The target is a Glycomyces protein carrying an HNH endonuclease signature motif, and the sequence used here may be just one domain of it. The binding site is largely helical and rich in arginine and lysine, with aromatic and aliphatic side chains among them.

Target sequence: MDNSGKQPMVLELRLTRDLKKRDFRRKARALAALGRDGKLVKTKPPPRGNPVKKYRKDTVKRIKERYKDNPALMKKMLKKFDSGTSGADPRGVTKRDQYMEPDHIHELQLGGADKADNLMWLDSRTNRLLGGDIKVALNGVPEGTPIIVRIVE

The starting design is a 92-residue minibinder: MKEKVEDIADEFYDEVMDLLINFEGDFKDLKKELKAKIKKLESKLEKVDSDDIDRIKTVKSYGKEVEEILEESKPERDFPQRIFDALDEFDD

Predicted starting complex, target first:
């Protein structure tokens, strides 16, 4: 069968000075690997359930239970993982630079599942900026379009 | 395609952090899982096709530091704080 009409779109992910380097690289490289494996396809995301909220809540609960006898460590971890809420910050809020957010390893709009095993913690600023860049880049791309990722540093 | 040294380093950082915050077992079992990640790191670095010998040595040292913390911490429940603090120093 001839698939010549299904050219992959190149999704370019660019490291900028506004992004945390390690978190950008991890996110971008995971997406690039998924693209090389043929797993990225422009997809209408399903309605979101609560797996992100549950993922955060479960992590916070585990931190509190595991480290209840080490209040200094508990406080330090909760500062990263139980602080700030999405949608609150405009850019440049220093408090946000210290926070983590659960993020989909395989983006929903690229075929990923809205499940806990597709979540990992990501720096909040990087999550928001990179997620916005991906959304903009995929705007108007037809569903079913195969995607490959190119990383620009 | 072979993994780059930085991919291996980032994976180690992420796996160790995930264990510290999400692993649902006692500290003895957590220690076993962390040792497994150290062995995974070492295995990948033996196979990495990279000319950056200094970076390979640096990433190897991350695994050695975690291993030393695991061996030295008394009582055993102390290693998570020491590892969490060490992770801030592994990259940047």
């Amino acid at each position: 069968m001839d698939n010549s009409g299904k050219q992959p779109m190149v999704l370019e992910l660019r490291l900028t000075r506004d992004l945390k380097k390690r978190d950008f690289r991890r996110k971008a490289r995971a997406l690039a690997a998924l693209g090389r494996d043929g797993k990225l396809v422009k997809t209408k995301p399903p309605p979101r359930g609560n797996p992100v909220k549950k993922y955060r809540k479960d992590t916070v609960k585990r931190i509190k239970e595991r480290y209840k006898d080490n209040p200094a460590l508990m406080k330090k971890m909760l500062k990263k993982f139980d602080s700030g809420t999405s949608g609150a910050d405009p850019r440049g809020v220093t408090k946000r630079d210290q926070y983590m957010e659960p993020d989909h390893i395989h983006e929903l709009q690229l075929g990923g599942a809205d499940k806990a095993d597709n979540l990992m913690w990501l720096d909040s600023r990087t999550n928001r900026l990179l997620g916005g860049d991906i959304k903009v880049a995929l705007n108007g791309v037809p569903e079913g379009t195969p995607i490959i990722v190119r990383i620009v540093e | 395609m072979k993994e780059k040294v930085e991919d291996i380093a980032d994976e180690f950082y992420d796996e160790v952090m995930d264990l510290l915050i999400n692993f649902e077992g006692d500290f003895k079992d957590l220690k076993k899982e962390l040792k497994a990640k150290i062995k995974k790191l070492e295995s990948k670095l033996e196979k990495v096709d990279s000319d950056d010998i200094d970076r390979i040595k640096t990433v190897k040292s991350y695994g050695k530091e975690v291993e030393e913390i695991l061996e030295e911490s008394k009582p055993e429940r102390d290693f998570p704080q020491r590892i969490f603090d060490a992770l801030d120093e592994f990259d940047d």

All structures and outcomes here come from a structural model, so they are plausible predictions that no experiment has checked.

At the outset, the binder's first helix offers Asp7, Asp10 and Asp14 to target Arg29 and Arg26, while its Ile21 lies against target Thr59, Ile63, Met77 and Phe81. The following loop meets target Arg62 and Arg66, and the fourth helix lies along target Leu73, Lys76, Met77 and Lys80. Each round makes a substitution in the binder and compares it with the baseline, the best design so far.

Round 1 tries Ala9Asp in the first helix, where the alanine has no steady target contact. With this substitution, the predicted complex is weaker. Asp9 forms a salt bridge with target Arg22, and binder Phe90 and Asp91 gain contacts with target Arg22 and Lys20. These gains do not explain the result, though aspartate's poor fit in helices may. Ala9 stays.

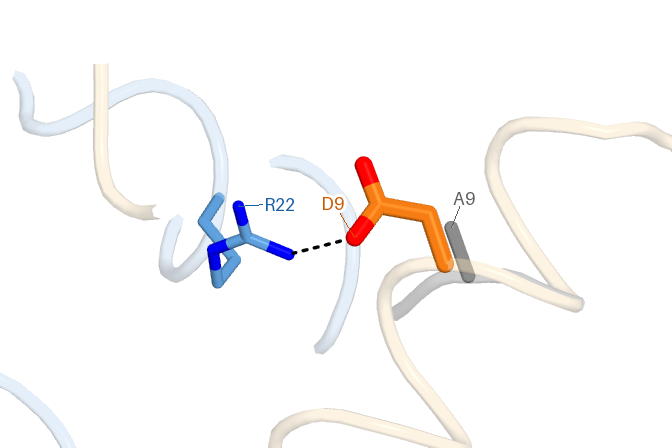
Ala9Asp beside target Arg22, with the old side chain in gray, the new one in orange and target residues in blue. These views use one predicted model apiece and draw its polar contacts as dashes; the description keeps to bonds found in a majority of the models.

Round 2 tries Asn22Gln in the loop after that helix. The asparagine hydrogen-bonds to target Thr59 and Arg62 and rests against the latter. The variant is probably a better binder. Gln22 bonds to target Tyr55 instead, while binder Asp10 and Asp18 gain salt bridges with target Arg25 and Arg26. The longer amide may let the acidic helix settle more favorably. Gln22 joins the baseline.

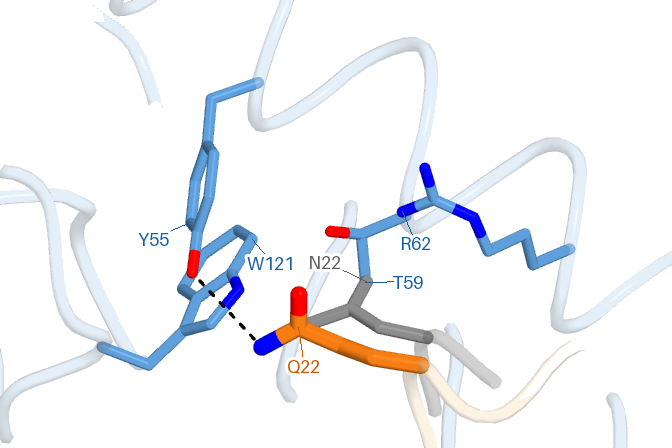
Asn22Gln with target Tyr55, Thr59, Arg62 and Trp121.

Round 3 tries Gly25Met in the same loop, where the glycine backbone hydrogen-bonds to target Arg66. Predicted affinity is higher than the baseline's. Met25 makes the same bond, but the binder shifts. Its Glu6 gains salt bridges with target Lys21, Arg22 and Arg25, while its Asp7, Leu20 and Ile21 lose contacts with target Arg29, Tyr67 and Thr59, respectively. Replacing a flexible glycine may steer the loop toward this arrangement. Met25 is carried forward.

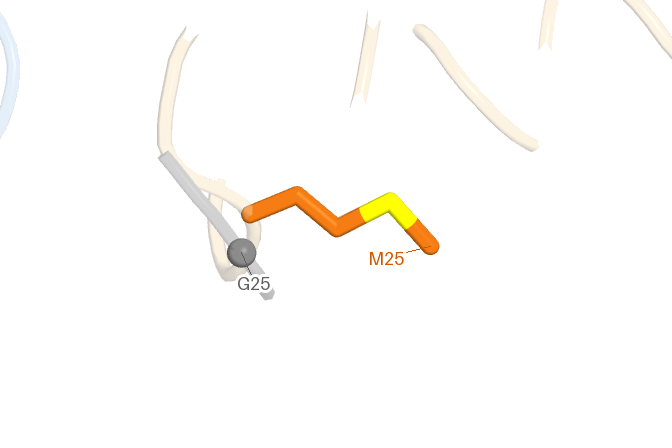
Gly25Met, with the old binder laid onto the new pose and no target residue near enough to draw.

Round 4 tries Gln81Glu in the fourth helix, where the glutamine only grazes target Lys76, Met77 and Lys80. Modelled binding remains comparable. Glu81 lies against target Leu73, Lys76 and Met77 and forms a salt bridge with Lys76. The cost of stripping water from the charges may cancel that gain. The baseline keeps Gln81.

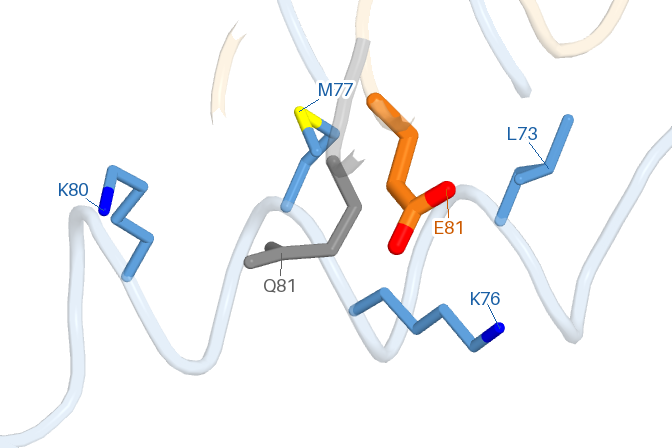
Gln81Glu with target Leu73, Lys76, Met77 and Lys80.

Round 5 tries Glu24Pro, replacing a loop residue that rests against target Arg62. Per the model, binding moves sharply downward. Pro24 still touches Arg62, but the binder moves. Its Leu19 and Leu20 gain backbone bonds to target Arg66 and Tyr67, while its Glu6 and Asp10 lose salt bridges to target Lys21, Arg22 and Arg25. Proline removes a charge and restricts the backbone, and either could unseat the binder. Glu24 stays.

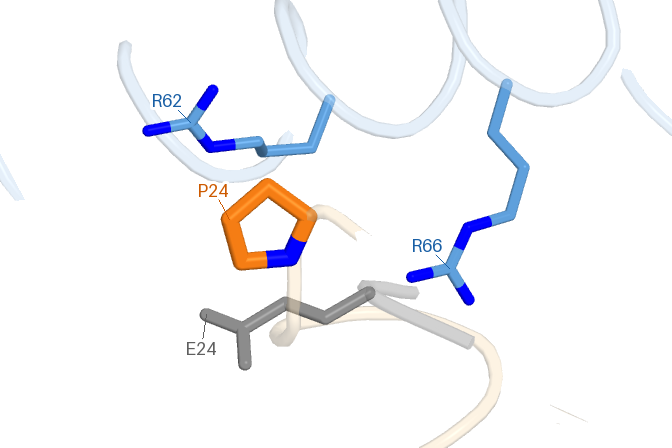
Glu24Pro with target Arg62 and Arg66.

Round 6 tries Phe90Trp at the end of the fourth helix, where the phenylalanine backbone hydrogen-bonds to target Arg22. In the prediction, this seems to hurt binding badly. The model finds no reliable placement for the variant, so there are no new contacts to read. The larger ring may disturb the binder's own packing. Phe90 is kept.

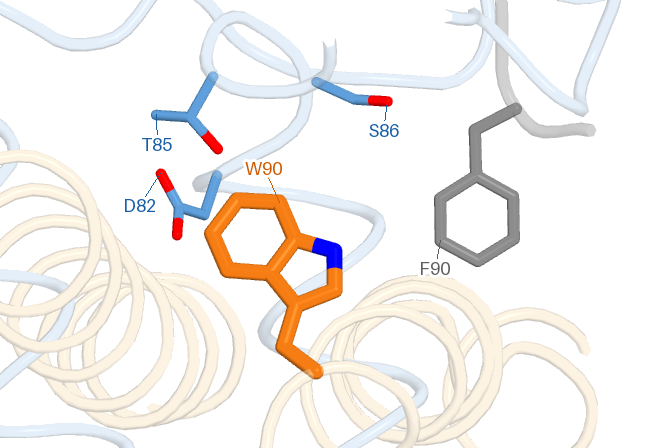
Phe90Trp laid onto the earlier design's pose, with target Asp82, Thr85 and Ser86.

Round 7 tries Ala9Asp on the current baseline, where the alanine brushes target Arg22. The computed complex is much weaker. Asp9 again pairs with Arg22, but binder Glu6 loses its bridges to target Arg22 and Arg25, and binder Tyr13 loses its hydrogen bond to target Asp23. A new bridge from binder Asp85 to target Lys76 does not compensate. Beyond any cost to the helix, Asp9 may here compete with Glu6. Ala9 stays.

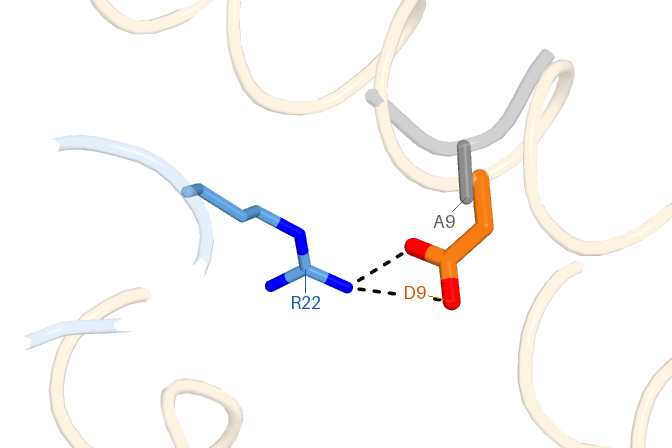
Ala9Asp with target Arg22.

Round 8 tries Pro80Phe in the fourth helix, where the proline sits against target Tyr67. The prediction is a far worse binder, with no dependable position on the target. Proline is compact and can help define the start of a helix, so phenylalanine may crowd the contact or alter the local shape. Pro80 is retained.

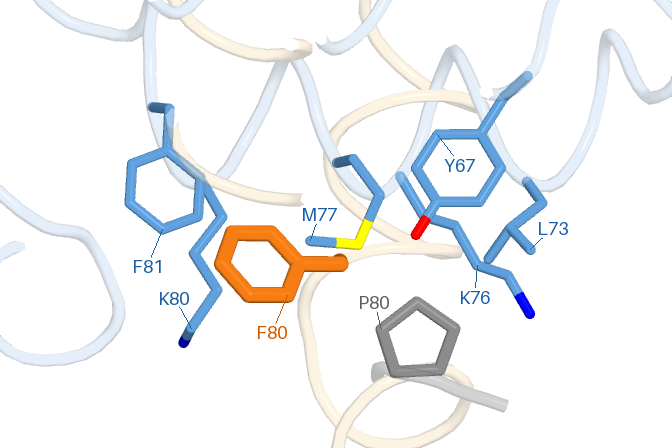
Pro80Phe laid onto the earlier design's pose, with target Tyr67, Leu73, Lys76, Met77, Lys80 and Phe81.

Round 9 tries Glu24Ala, at the glutamate that leans on target Arg62. Expected affinity is far lower, and the model cannot place the binder with confidence. Since alanine fares poorly without proline's rigid ring, the simplest inference is that the long, acidic side chain itself matters. The baseline is unchanged.

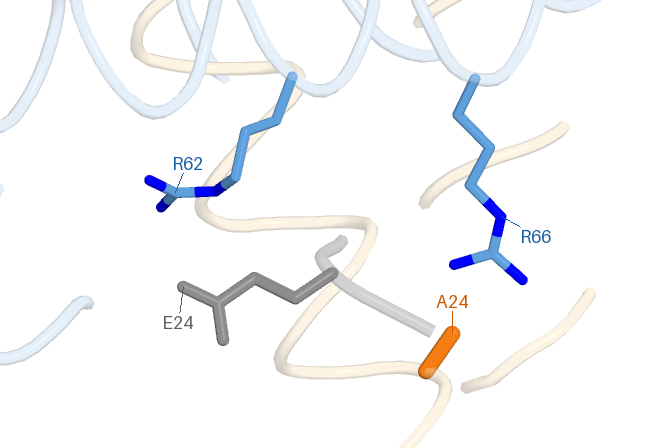
Glu24Ala laid onto the earlier design's pose, with target Arg62 and Arg66.

Round 10 tries Phe27Leu in the second helix, where the ring makes only glancing contact with target Arg66. Predicted binding deteriorates greatly, and no trustworthy complex emerges. So light a contact hardly explains this, though the ring may also brace the neighboring loop. Phe27 stays.

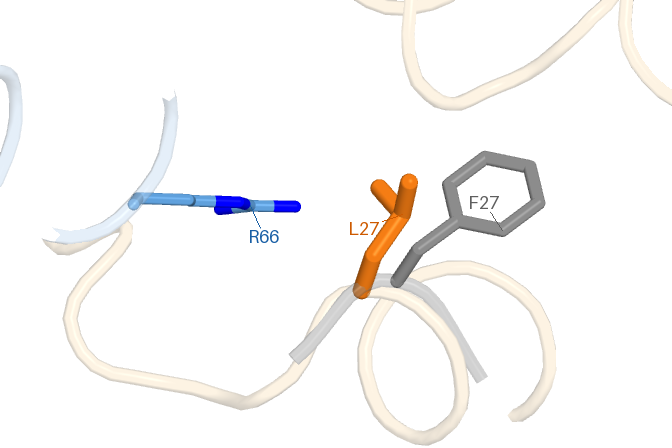
Phe27Leu laid onto the earlier design's pose, with target Arg66.

Round 11 tries Phe79His in the fourth helix, at a residue with no lasting target contact. Modelled binding falls far below the baseline. His79 makes no steady contact either, so the interface offers no explanation. A more polar ring may weaken the hydrophobic packing that positions the helix. Phe79 is kept.

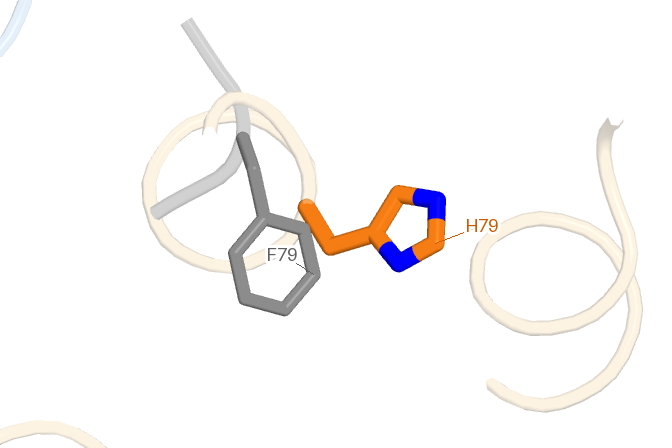
Phe79His, with no target residue close enough to draw.

Round 12 tries Arg77Tyr in the loop before the fourth helix, where the arginine skims target Asn70 and Leu73. The model suggests serious harm to binding and leaves the variant's placement uncertain. Those faint contacts say little about why, although the arginine might support the loop's shape. Arg77 remains.

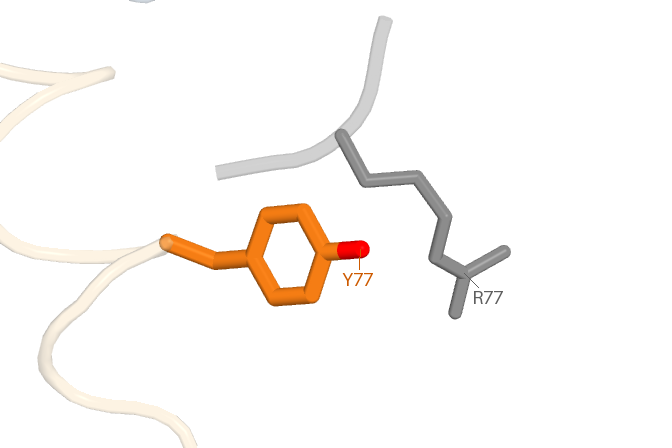
Arg77Tyr laid onto the earlier design's pose, with no target residue near enough to draw.

Round 13 tries Asp91Glu near the binder's C-terminus. The aspartate nestles against target Lys20 and Lys21 and hydrogen-bonds to the backbone of target Lys21 and Arg22. With glutamate, the predicted complex is much weaker and has no well-defined arrangement. The charge is preserved, so the extra methylene probably spoils the fit to those backbone NH groups. Asp91 stays.

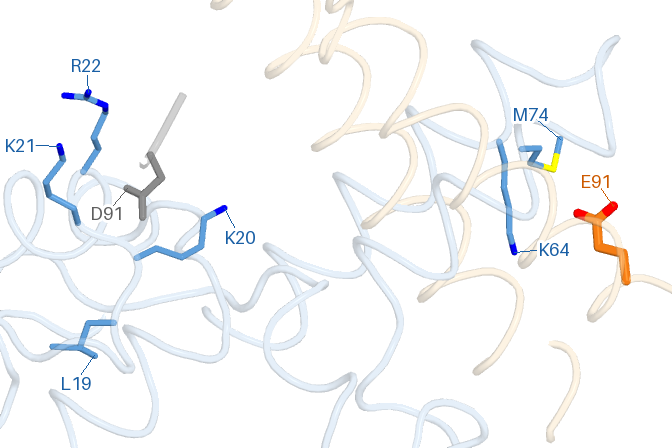
Asp91Glu laid onto the earlier design's pose, with target Leu19, Lys20, Lys21, Arg22, Lys64 and Met74.

Round 14 tries Asp91Gln, at the same aspartate bonded to the target backbone. This is probably a far worse binder, again without a reliable placement. Glutamine shares glutamate's extra length and also lacks the charge. Both results suggest a need for aspartate's short reach, and Asp91 is kept.

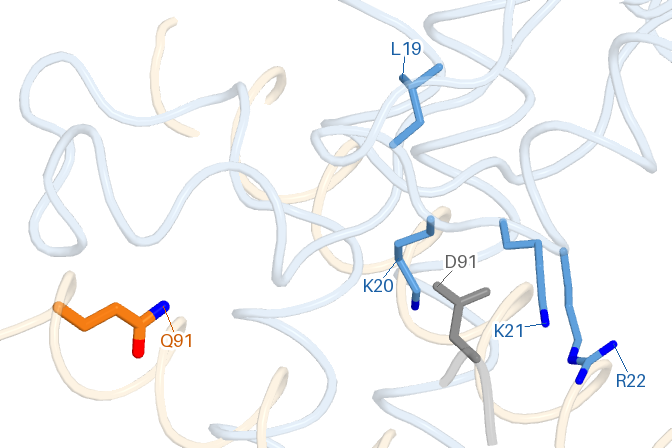
Asp91Gln laid onto the earlier design's pose, with target Leu19, Lys20, Lys21 and Arg22.

Round 15 tries Ile21Val at the end of the first helix, where the isoleucine now lies against target Phe81 and Trp121. Computed affinity is higher. Val21 touches the same rings, so the contacts do not reveal the cause. Valine is one carbon smaller and may fit this hydrophobic spot with less crowding. Val21 enters the baseline.

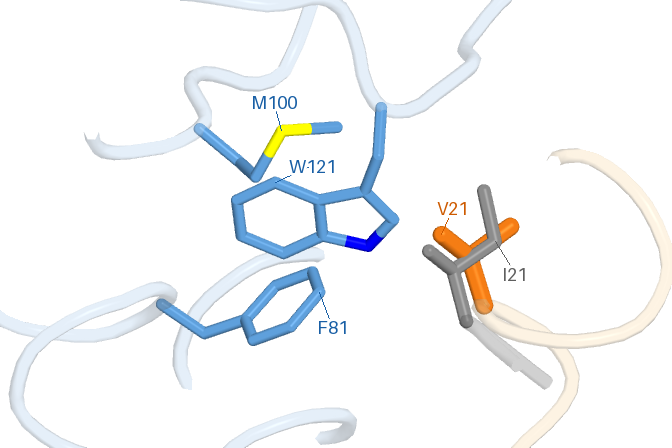
Ile21Val with target Phe81, Met100 and Trp121.

Round 16 tries Glu24Pro on this baseline, where the glutamate both rests on target Arg62 and forms a salt bridge with it. Predicted binding deteriorates severely. Pro24 leaves Arg62 and only brushes target Arg66. The binder shifts, gaining backbone bonds from its Leu19 and Leu20 to target Arg66 and Tyr67 but losing the bridges from its Glu6 to target Lys21 and Arg22. This supports the inference that Glu24 helps hold the binder in place, and it stays.

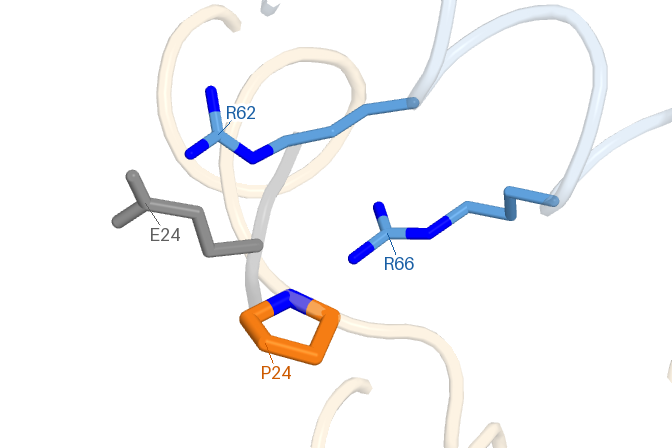
Glu24Pro with target Arg62 and Arg66.

Round 17 tries Phe27Leu, with the ring now lying against target Arg66 and Tyr67. According to the model, binding drops steeply, and the variant has no dependable placement. Leucine is hydrophobic but lacks a broad, flat face, which may be needed both against the target and within the binder. Phe27 is retained.

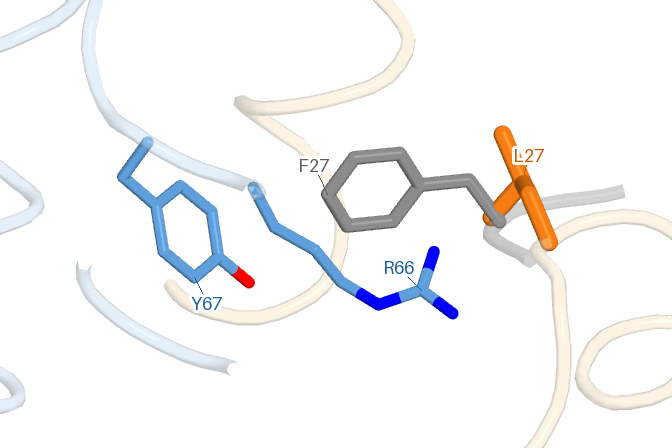
Phe27Leu laid onto the earlier design's pose, with target Arg66 and Tyr67.

Round 18 tries Met25Gly, at the methionine whose backbone bonds to target Arg66. The prediction is that this hurts binding greatly. Gly25 keeps the bond, but the binder shifts. Its Leu20 regains a bond to target Tyr67 and its Gln22 bonds to target Arg62, while its Glu6 loses the bridges to target Lys21 and Arg22. This partly reverses round 3, suggesting that position 25 acts through loop shape. Met25 stays.

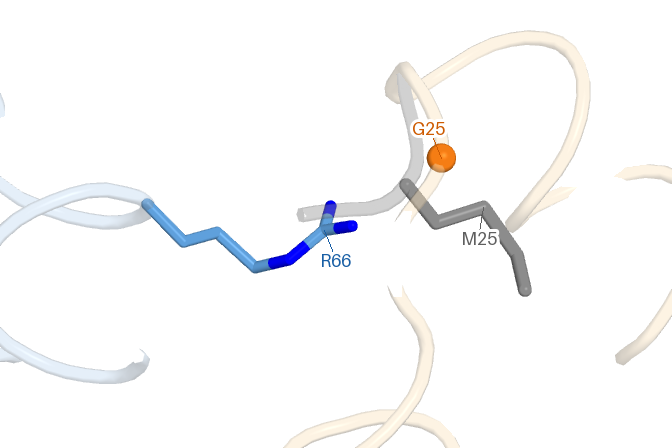
Met25Gly, with the old binder laid onto the new pose, beside target Arg66.

The best design overall comes from round 15 and carries Ile21Val, Asn22Gln and Gly25Met. It is predicted to bind far better than the start, and its interface is modelled with confidence.

Final sequence: MKEKVEDIADEFYDEVMDLLVQFEMDFKDLKKELKAKIKKLESKLEKVDSDDIDRIKTVKSYGKEVEEILEESKPERDFPQRIFDALDEFDD

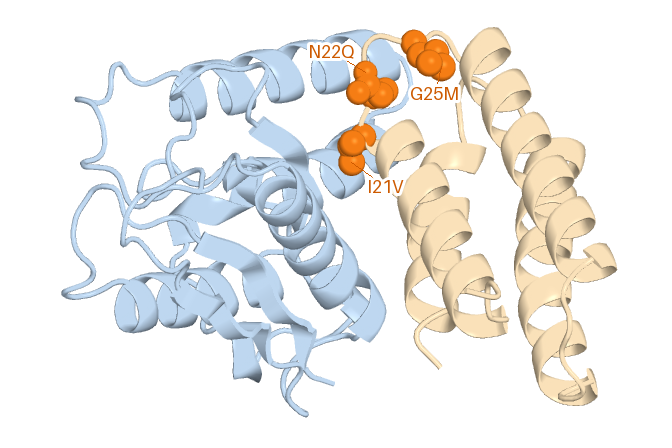
The whole final complex, with the target in pale blue, the binder in pale orange and side chains that differ from the start as orange spheres.

For this target, the predictions favor an acidic helix face, with binder Glu6, Asp7, Asp10, Asp14 and Asp18 meeting target Lys21, Arg22, Arg25, Arg26 and Arg29. They also favor the short Asp91 against the backbone of target Lys21 and Arg22. Hydrophobic contact comes from a compact Val21 against target Phe81 and Trp121, an aromatic Phe27 against target Arg66 and Tyr67, and a small Pro80, which meets Tyr67 in earlier baselines. Binder Phe23 and Phe84 cover target Met77 and Phe81, although neither was varied. In the binder's loop, the preference is for glutamine at 22, glutamate at 24 to pair with target Arg62, and methionine over glycine at 25.

The predictions argue against lengthening Asp91, enlarging Pro80 or Phe90, and replacing Glu24 with proline or alanine. They also caution against treating residues with little target contact, such as binder Arg77 and Phe79, as free to change. Even on this basic surface, an added acid is no assured gain: Asp9 and Glu81 both form salt bridges, yet the former lowers predicted binding and the latter leaves it about the same.